Side chains at the interface of a minibinder and a DUF736 protein

A tryptophan, with its broad indole ring, is the most distinctive residue of this site on the DUF736 domain-containing protein. It sits among strands that also carry a tyrosine and several aliphatic side chains, bordered by largely polar loops. All structures here are modeled, so read every effect on binding as a prediction rather than a measurement.

The target sequence is MSSKLASLTKNDKDIFVGTLATMAVRTRISIVPNAKAHGDQPDYRIFANGDYEIGAAWKKMSETTGNEYLSVKMAAPELGAMAIYANVIALDQIGEDNVTHLMLWSAREPQASASQMAA

The starting minibinder, 93 residues long, is SEALAILVAEIQEPLIKEEIEALKENPSEELFNLFVEHLLETIMAIKEADMSPKNILLLKDLLVEQISKEYKEGAKEFEKRFEKFYEKYIKNN

Predicted starting complex, target first:
Amino acid sequence: MSSKLASLTKNDKDIFVGTLATMAVRTRISIVPNAKAHGDQPDYRIFANGDYEIGAAWKKMSETTGNEYLSVKMAAPELGAMAIYANVIALDQIGEDNVTHLMLWSAREPQASASQMAA
Amino acid sequence: SEALAILVAEIQEPLIKEEIEALKENPSEELFNLFVEHLLETIMAIKEADMSPKNILLLKDLLVEQISKEYKEGAKEFEKRFEKFYEKYIKNN
């Protein structure tokens, strides 16, 4: 069971780029700001290979630290039958190959799982 | 930073609870070993992203606390395995 799904570089246009790697899939992804975000719309949209939308992300704030992170949901036939949930967290220092963020695999919370079961 | 360790522990908690619930329903040394491997892989990913040893130890303590809420003996075993992992991969760089 792998915890890290991607290493990401955030650029000065608030776009995160990197390679999504699972047991079944290895593909370039971008997490791009959604300029039209209103209400329930996601803060970011996630694309594979430039223009194939595979998911969305929402800005979140840690209840304990106040730090921002992204809550990610991805679903596409190429990723399997079930949606993939993850969190994108900022690193303290720029890592190898200019990595600024990690995407870590996540499970649904009990209450979030109830709402996600309808998807 | 300490904030990073705290955030990582916070986002791992739902997964930890789900895995412990599975172990309670079907006790299995194999499932427990996979659970420990998952946590150690998470710690390694964060260490490779240059989290200091002090903050790695904080992350470990937070994960042990989360496991202990539901599975005290598993928390003790995880901590024991972490000590060997720490000596091999973290303390010596």

The binder presents two helices. In helix 1, L7 and I11 lie against the target's strands, while E10 reaches target S62 and the loop after it. In helix 2, H38, T42 and A45 meet the target's N-terminal segment, and A49 touches target L91 and L102. Each variant mutates the best design so far and is compared with it.

With L15→F in place in helix 1, the binder is predicted to bind better. Leucine touches target A107, while phenylalanine also reaches target W105. The larger aromatic side chain probably buries more of the indole. F15 is carried forward.

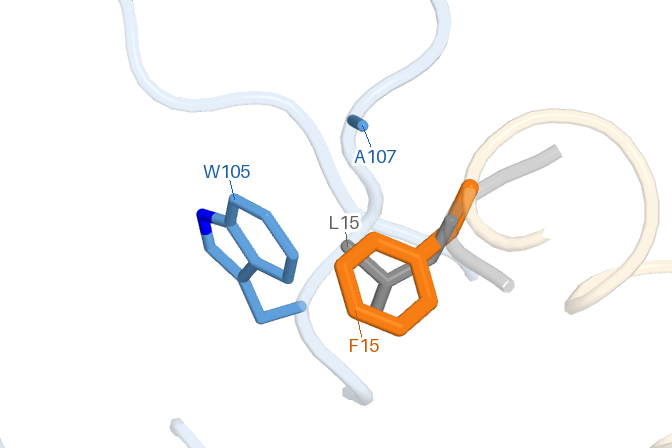
L15→F beside target W105 and A107, with the old side chain gray, the new one orange and target residues blue. Here and below, any dashes link polar atoms that lie close in one sampled model; the description keeps to bonds found in a majority of the models.

Provided E10→L is present, the binder's hold is expected to loosen sharply. Glutamate hydrogen-bonds to target S62, T64 and the backbone of E63. A leucine side chain can make none of these bonds, which likely explains why no reliable bound arrangement emerges.

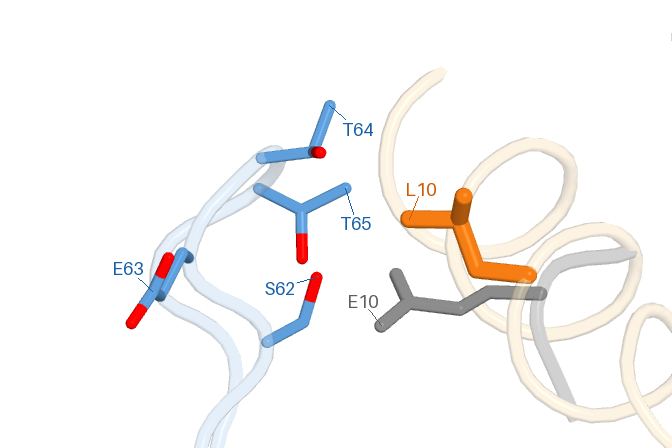
E10→L with target S62, E63, T64 and T65.

When H38→S is introduced into helix 2, predicted binding weakens. Histidine rests against target S3 and W105, whereas serine makes only a backbone hydrogen bond to S3. Losing the ring against the tryptophan seems to outweigh a new salt bridge between binder E18 and target R108.

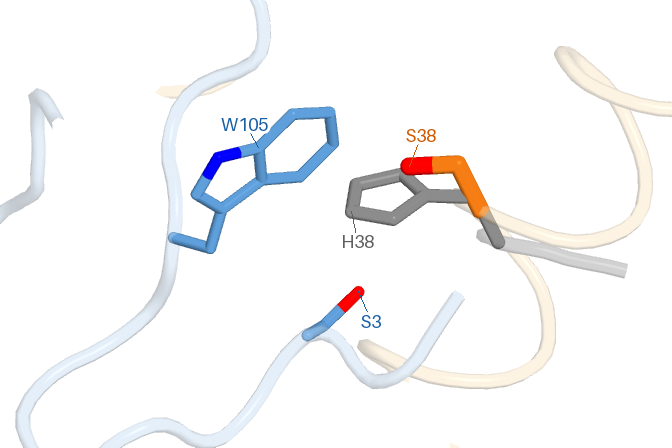
H38→S with target S3 and W105.

With L4→H and L7→W installed, the model gives a far inferior binder. Beforehand, L4 touches target D92 and L7 nestles against target Y69 and I89; afterward, the binder cannot be placed with confidence. Crowding by tryptophan is plausible, but this pair does not separate the two effects.

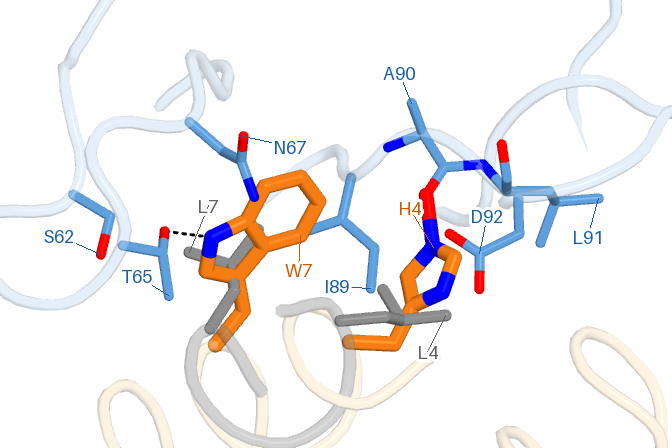
L4→H and L7→W near target N67, I89 and D92.

With P14→Q and F15→K, the computed hold loosens. Glutamine trades proline's contact with target R108 for a graze of P110. Lysine still lies against target W105 and A107, though a flexible, charged chain may cover them less well than a ring. Either mutation could be responsible.

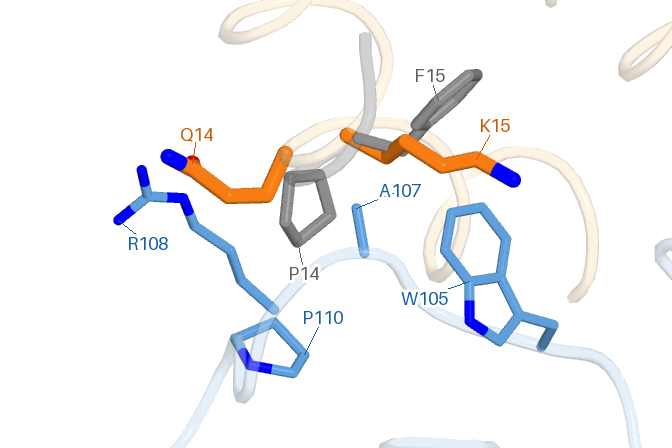
P14→Q and F15→K with target W105, A107, R108 and P110.

Consider E10→W with D50→N. Predicted affinity is greatly lowered, and no convincing complex forms. D50, in a binder loop, only brushes target Q93, so the likelier cause is the loss of glutamate's hydrogen bonds, as with leucine at position 10.

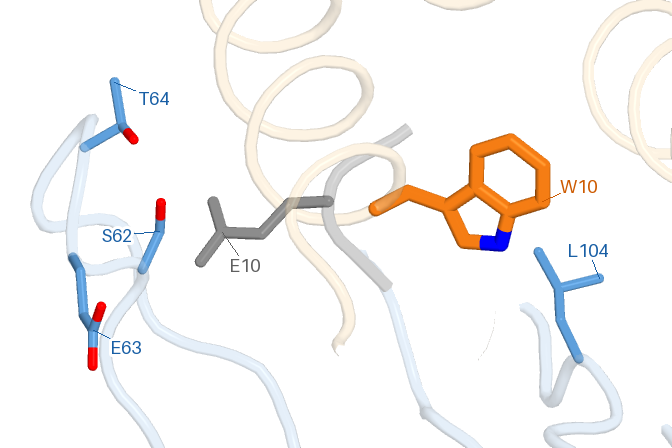
E10→W near target S62, E63 and T64.

With E18→R and D50→G in place, the binder is expected to bind better. In helix 1, E18 hardly reaches target A107, but the longer arginine lies against it and hydrogen-bonds to its backbone. G50 makes no lasting contact, and binder L4 gains target L91. Arginine's hydrogen-bond donors offer a reasonable explanation, although neither mutation is tested alone. Both are kept.

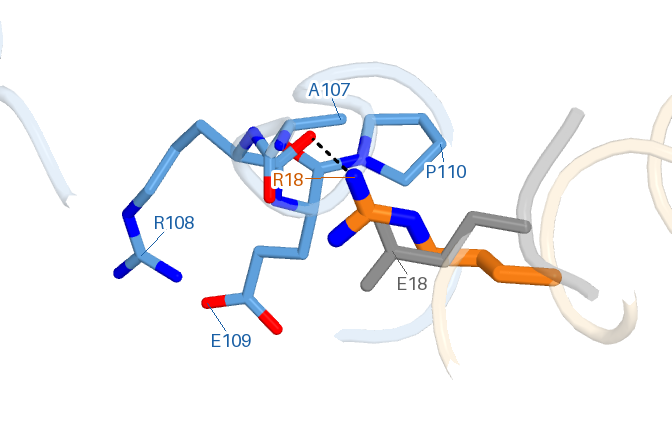
E18→R with target A107, R108, E109 and P110.

Provided L7→W is present, this time alone, the modeled hold loosens drastically. Leucine's fit against target Y69 and I89 gives way to an uncertain placement of the binder. Tryptophan is hydrophobic too, so the trouble is probably its size and shape.

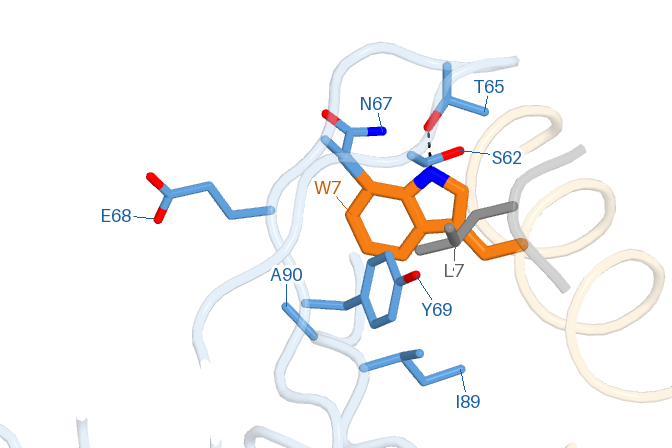
L7→W among target N67, Y69 and I89.

When S1→K and T42→L are introduced, computed binding weakens. At the binder's N-terminus, serine's hydrogen bonds to target D92 become simple contact, with no salt bridge from lysine. In helix 2, leucine touches target S3 and L104 but lacks threonine's hydrogen bond to S3. The added packing apparently does not repay the lost polar interactions.

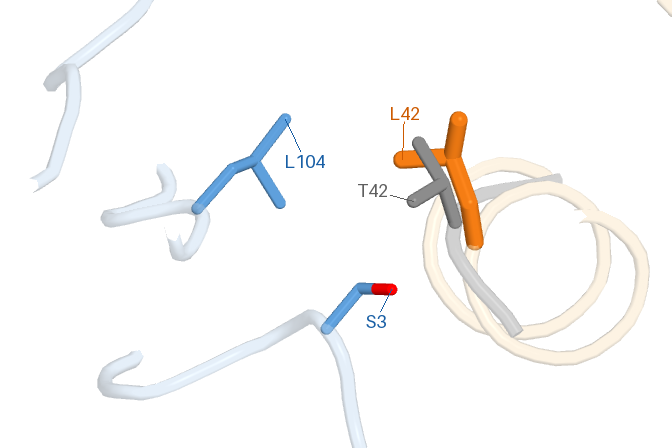
T42→L with target S3 and L104.

With A22→K and I46→V installed, the design is predicted to be a superior binder. Position 22 in helix 1 has no persistent target contact either way. In helix 2, I46 skims target I89, L102 and L104, and valine skims only L102. The contacts do not explain this gain. Both mutations are carried forward.

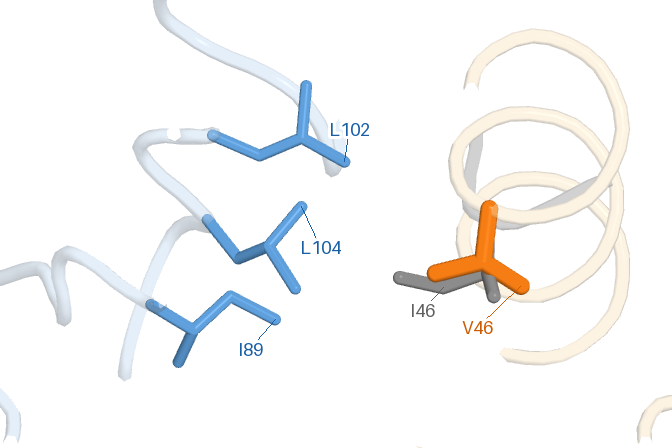
I46→V with target I89, L102 and L104.

With S1→Y and A49→L, the predicted hold loosens greatly, leaving no dependable complex. Tyrosine may disrupt serine's hydrogen bonds to target D92, and leucine may overfill the space where alanine meets target L91 and L102. Their separate costs are unknown.

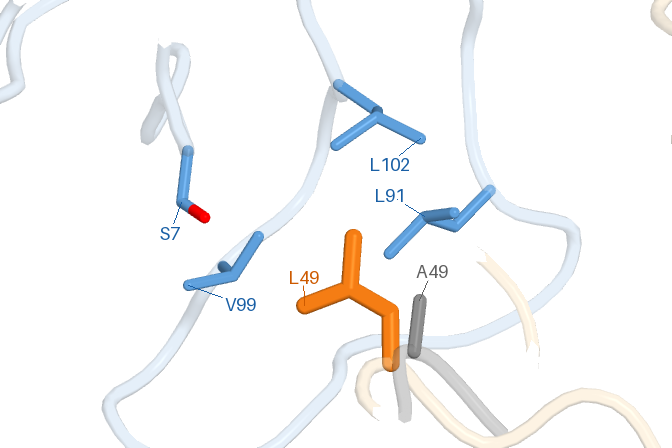
A49→L with target S7, L91, V99 and L102.

Consider I11→Y. Computed affinity falls steeply. Isoleucine sits against target N87, whereas the tyrosine variant finds no well-defined position on the target. A long, rigid ring probably does not fit between helix 1 and the target's strands.

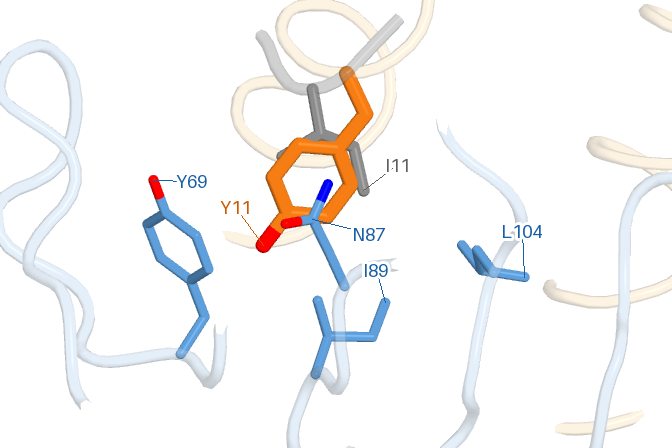
I11→Y with target Y69, N87, I89 and L104.

With A3→N and L7→A in place, the binder is predicted to bind far worse. Asparagine firms up a marginal contact with target T65, but alanine loses target Y69 and I89. Binder E10 also loses its hydrogen bond to the backbone of target E63. Too small a residue at position 7 may leave a gap and unsettle the helix.

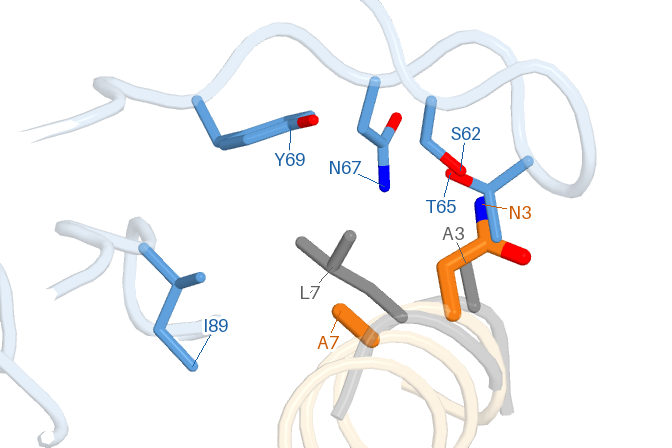
A3→N and L7→A with target T65, N67, Y69 and I89.

Provided L7→Y and F15→L are present, the hold is expected to loosen severely. No trustworthy complex remains. The pair removes the favorable phenylalanine from target W105 and puts an aromatic ring where leucine meets target Y69 and I89, so both mutations plausibly contribute.

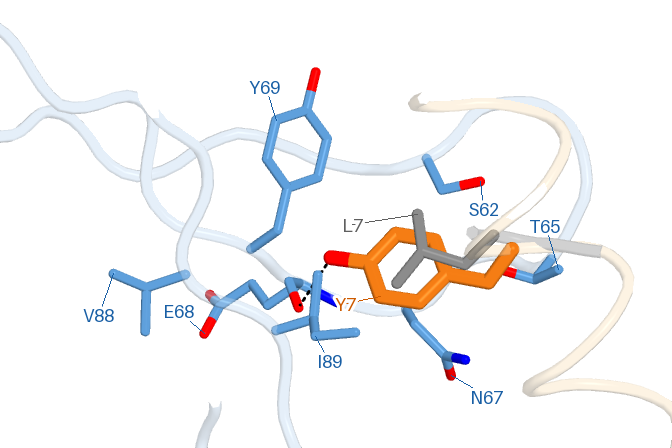
L7→Y among target N67, Y69 and I89.

When A45→S and A49→S are introduced, modeled binding weakens. Position 45 goes from resting on target K4 to glancing contacts, and position 49 keeps target L91 but loses L102. Hydroxyl groups are costly to bury without hydrogen-bond partners, which may be why this face of helix 2 fares better with the alanines.

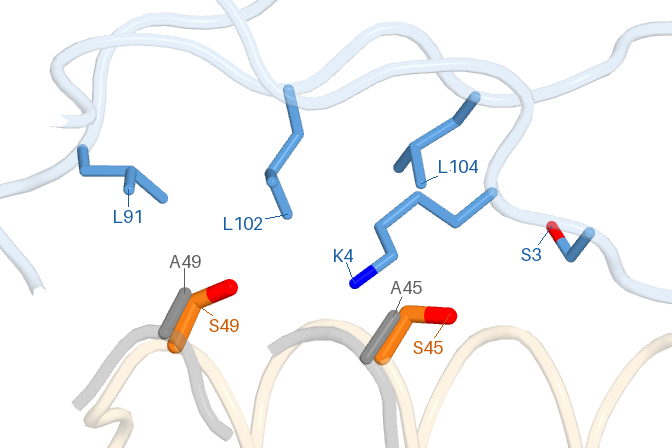
A45→S and A49→S with target K4, L91 and L102.

With I6→L and I11→L installed, the model gives a superior binder. L6 keeps target T65 but releases T64, while L11 reaches target Y69 as well as N87. Binder L4 gains target I89, and binder E10 adds a hydrogen bond to the backbone of target T64. Leucine branches farther from the backbone than isoleucine, so the pair may seat helix 1 better without adding volume. Both are kept.

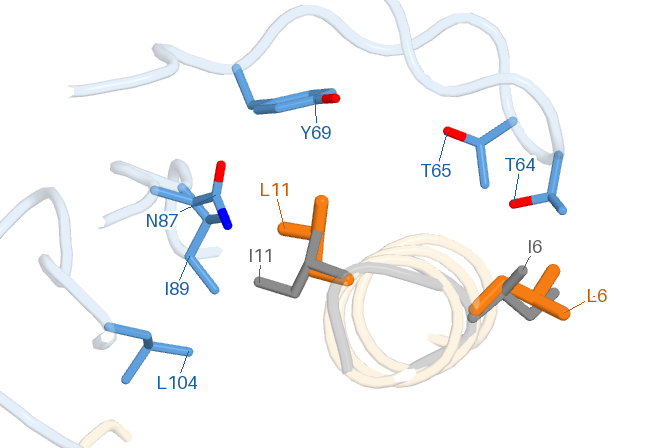
I6→L and I11→L with target T64, T65, Y69 and N87.

With L11→V and R18→Y, the computed hold loosens sharply. Valine still touches target Y69 and N87. Tyrosine lies against target R108, replacing arginine's now faint contacts with target W105 and A107. These modest contact changes do not account for so large a loss.

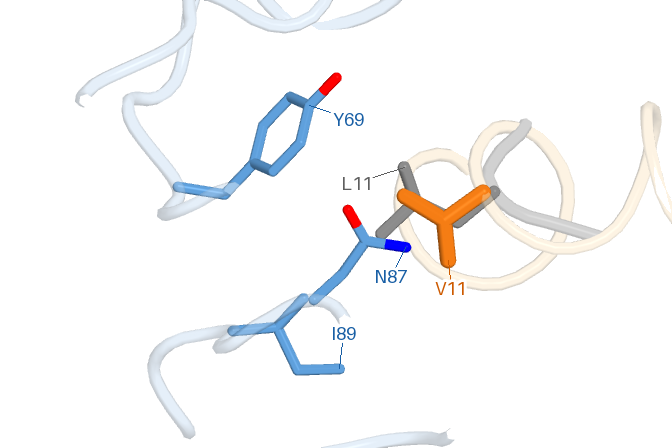
L11→V with target Y69, N87 and I89.

Consider L4→V with H38→W. Predicted affinity is lowered. Position 4 shifts from target I89 to D92, perhaps a poorer partner for a nonpolar group. Tryptophan keeps histidine's contacts with target S3 and W105 and adds M1, so touching more of the target is no guarantee of improvement.

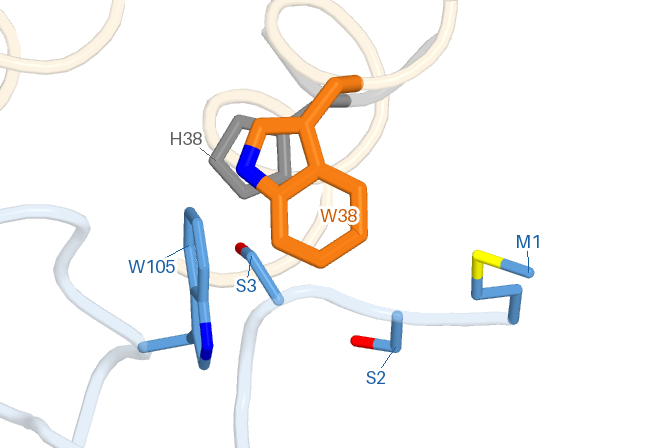
H38→W with target M1, S2, S3 and W105.

With L7→W and F15→V in place, the binder is expected to bind far worse. Its position on the target again becomes uncertain. Tryptophan alone is already very costly beside target Y69 and I89, so any further penalty for taking phenylalanine away from target W105 and A107 is hidden.

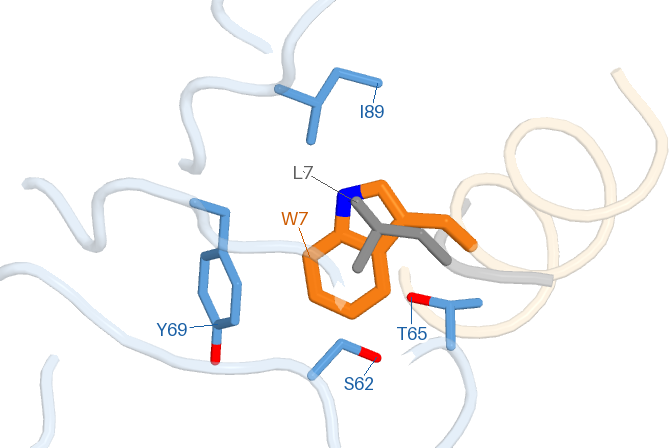
L7→W with target S62, T65, Y69 and I89.

The best design overall combines I6→L, I11→L, L15→F, E18→R, A22→K, I46→V and D50→G. It is predicted to bind far better than the starting design, with a confidently modeled interface.

Its sequence is SEALALLVAELQEPFIKREIEKLKENPSEELFNLFVEHLLETIMAVKEAGMSPKNILLLKDLLVEQISKEYKEGAKEFEKRFEKFYEKYIKNN

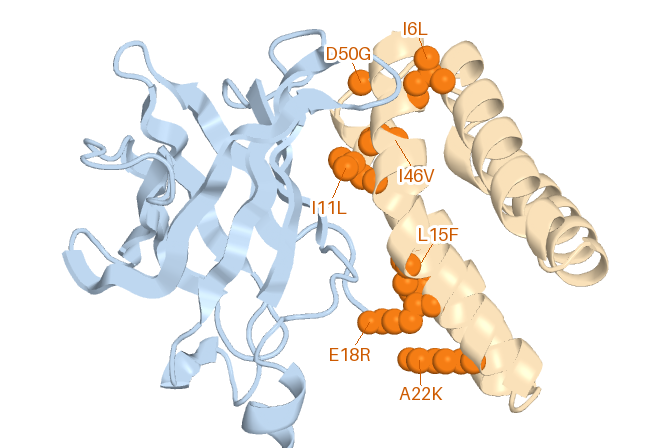
The final complex, with the target pale blue, the binder pale orange and side chains that differ from the start as orange spheres.

The predictions favor a binder whose first helix carries the interface through closely fitted side chains. They call for leucine at 7 against target Y69 and I89, glutamate at 10 to hydrogen-bond with target S62 through T64, and phenylalanine at 15 against target W105. Position 11 suits a medium aliphatic residue, with leucine favored in combination with L6. Arginine at 18 and valine at 46 are likewise supported only as members of pairs.

Around this core, the favored design keeps the hydrogen bonds from S1 to target D92 and from T42 to target S3, along with L4 against target I89, H38 beside target W105, and small alanines at 45 and 49. The predictions argue most strongly against aromatic bulk at 7 or 11 and hydrophobic replacements for E10. Variants that shrink L7, remove the ring at 15 or 38, or turn both alanines into serines are also expected to bind less well.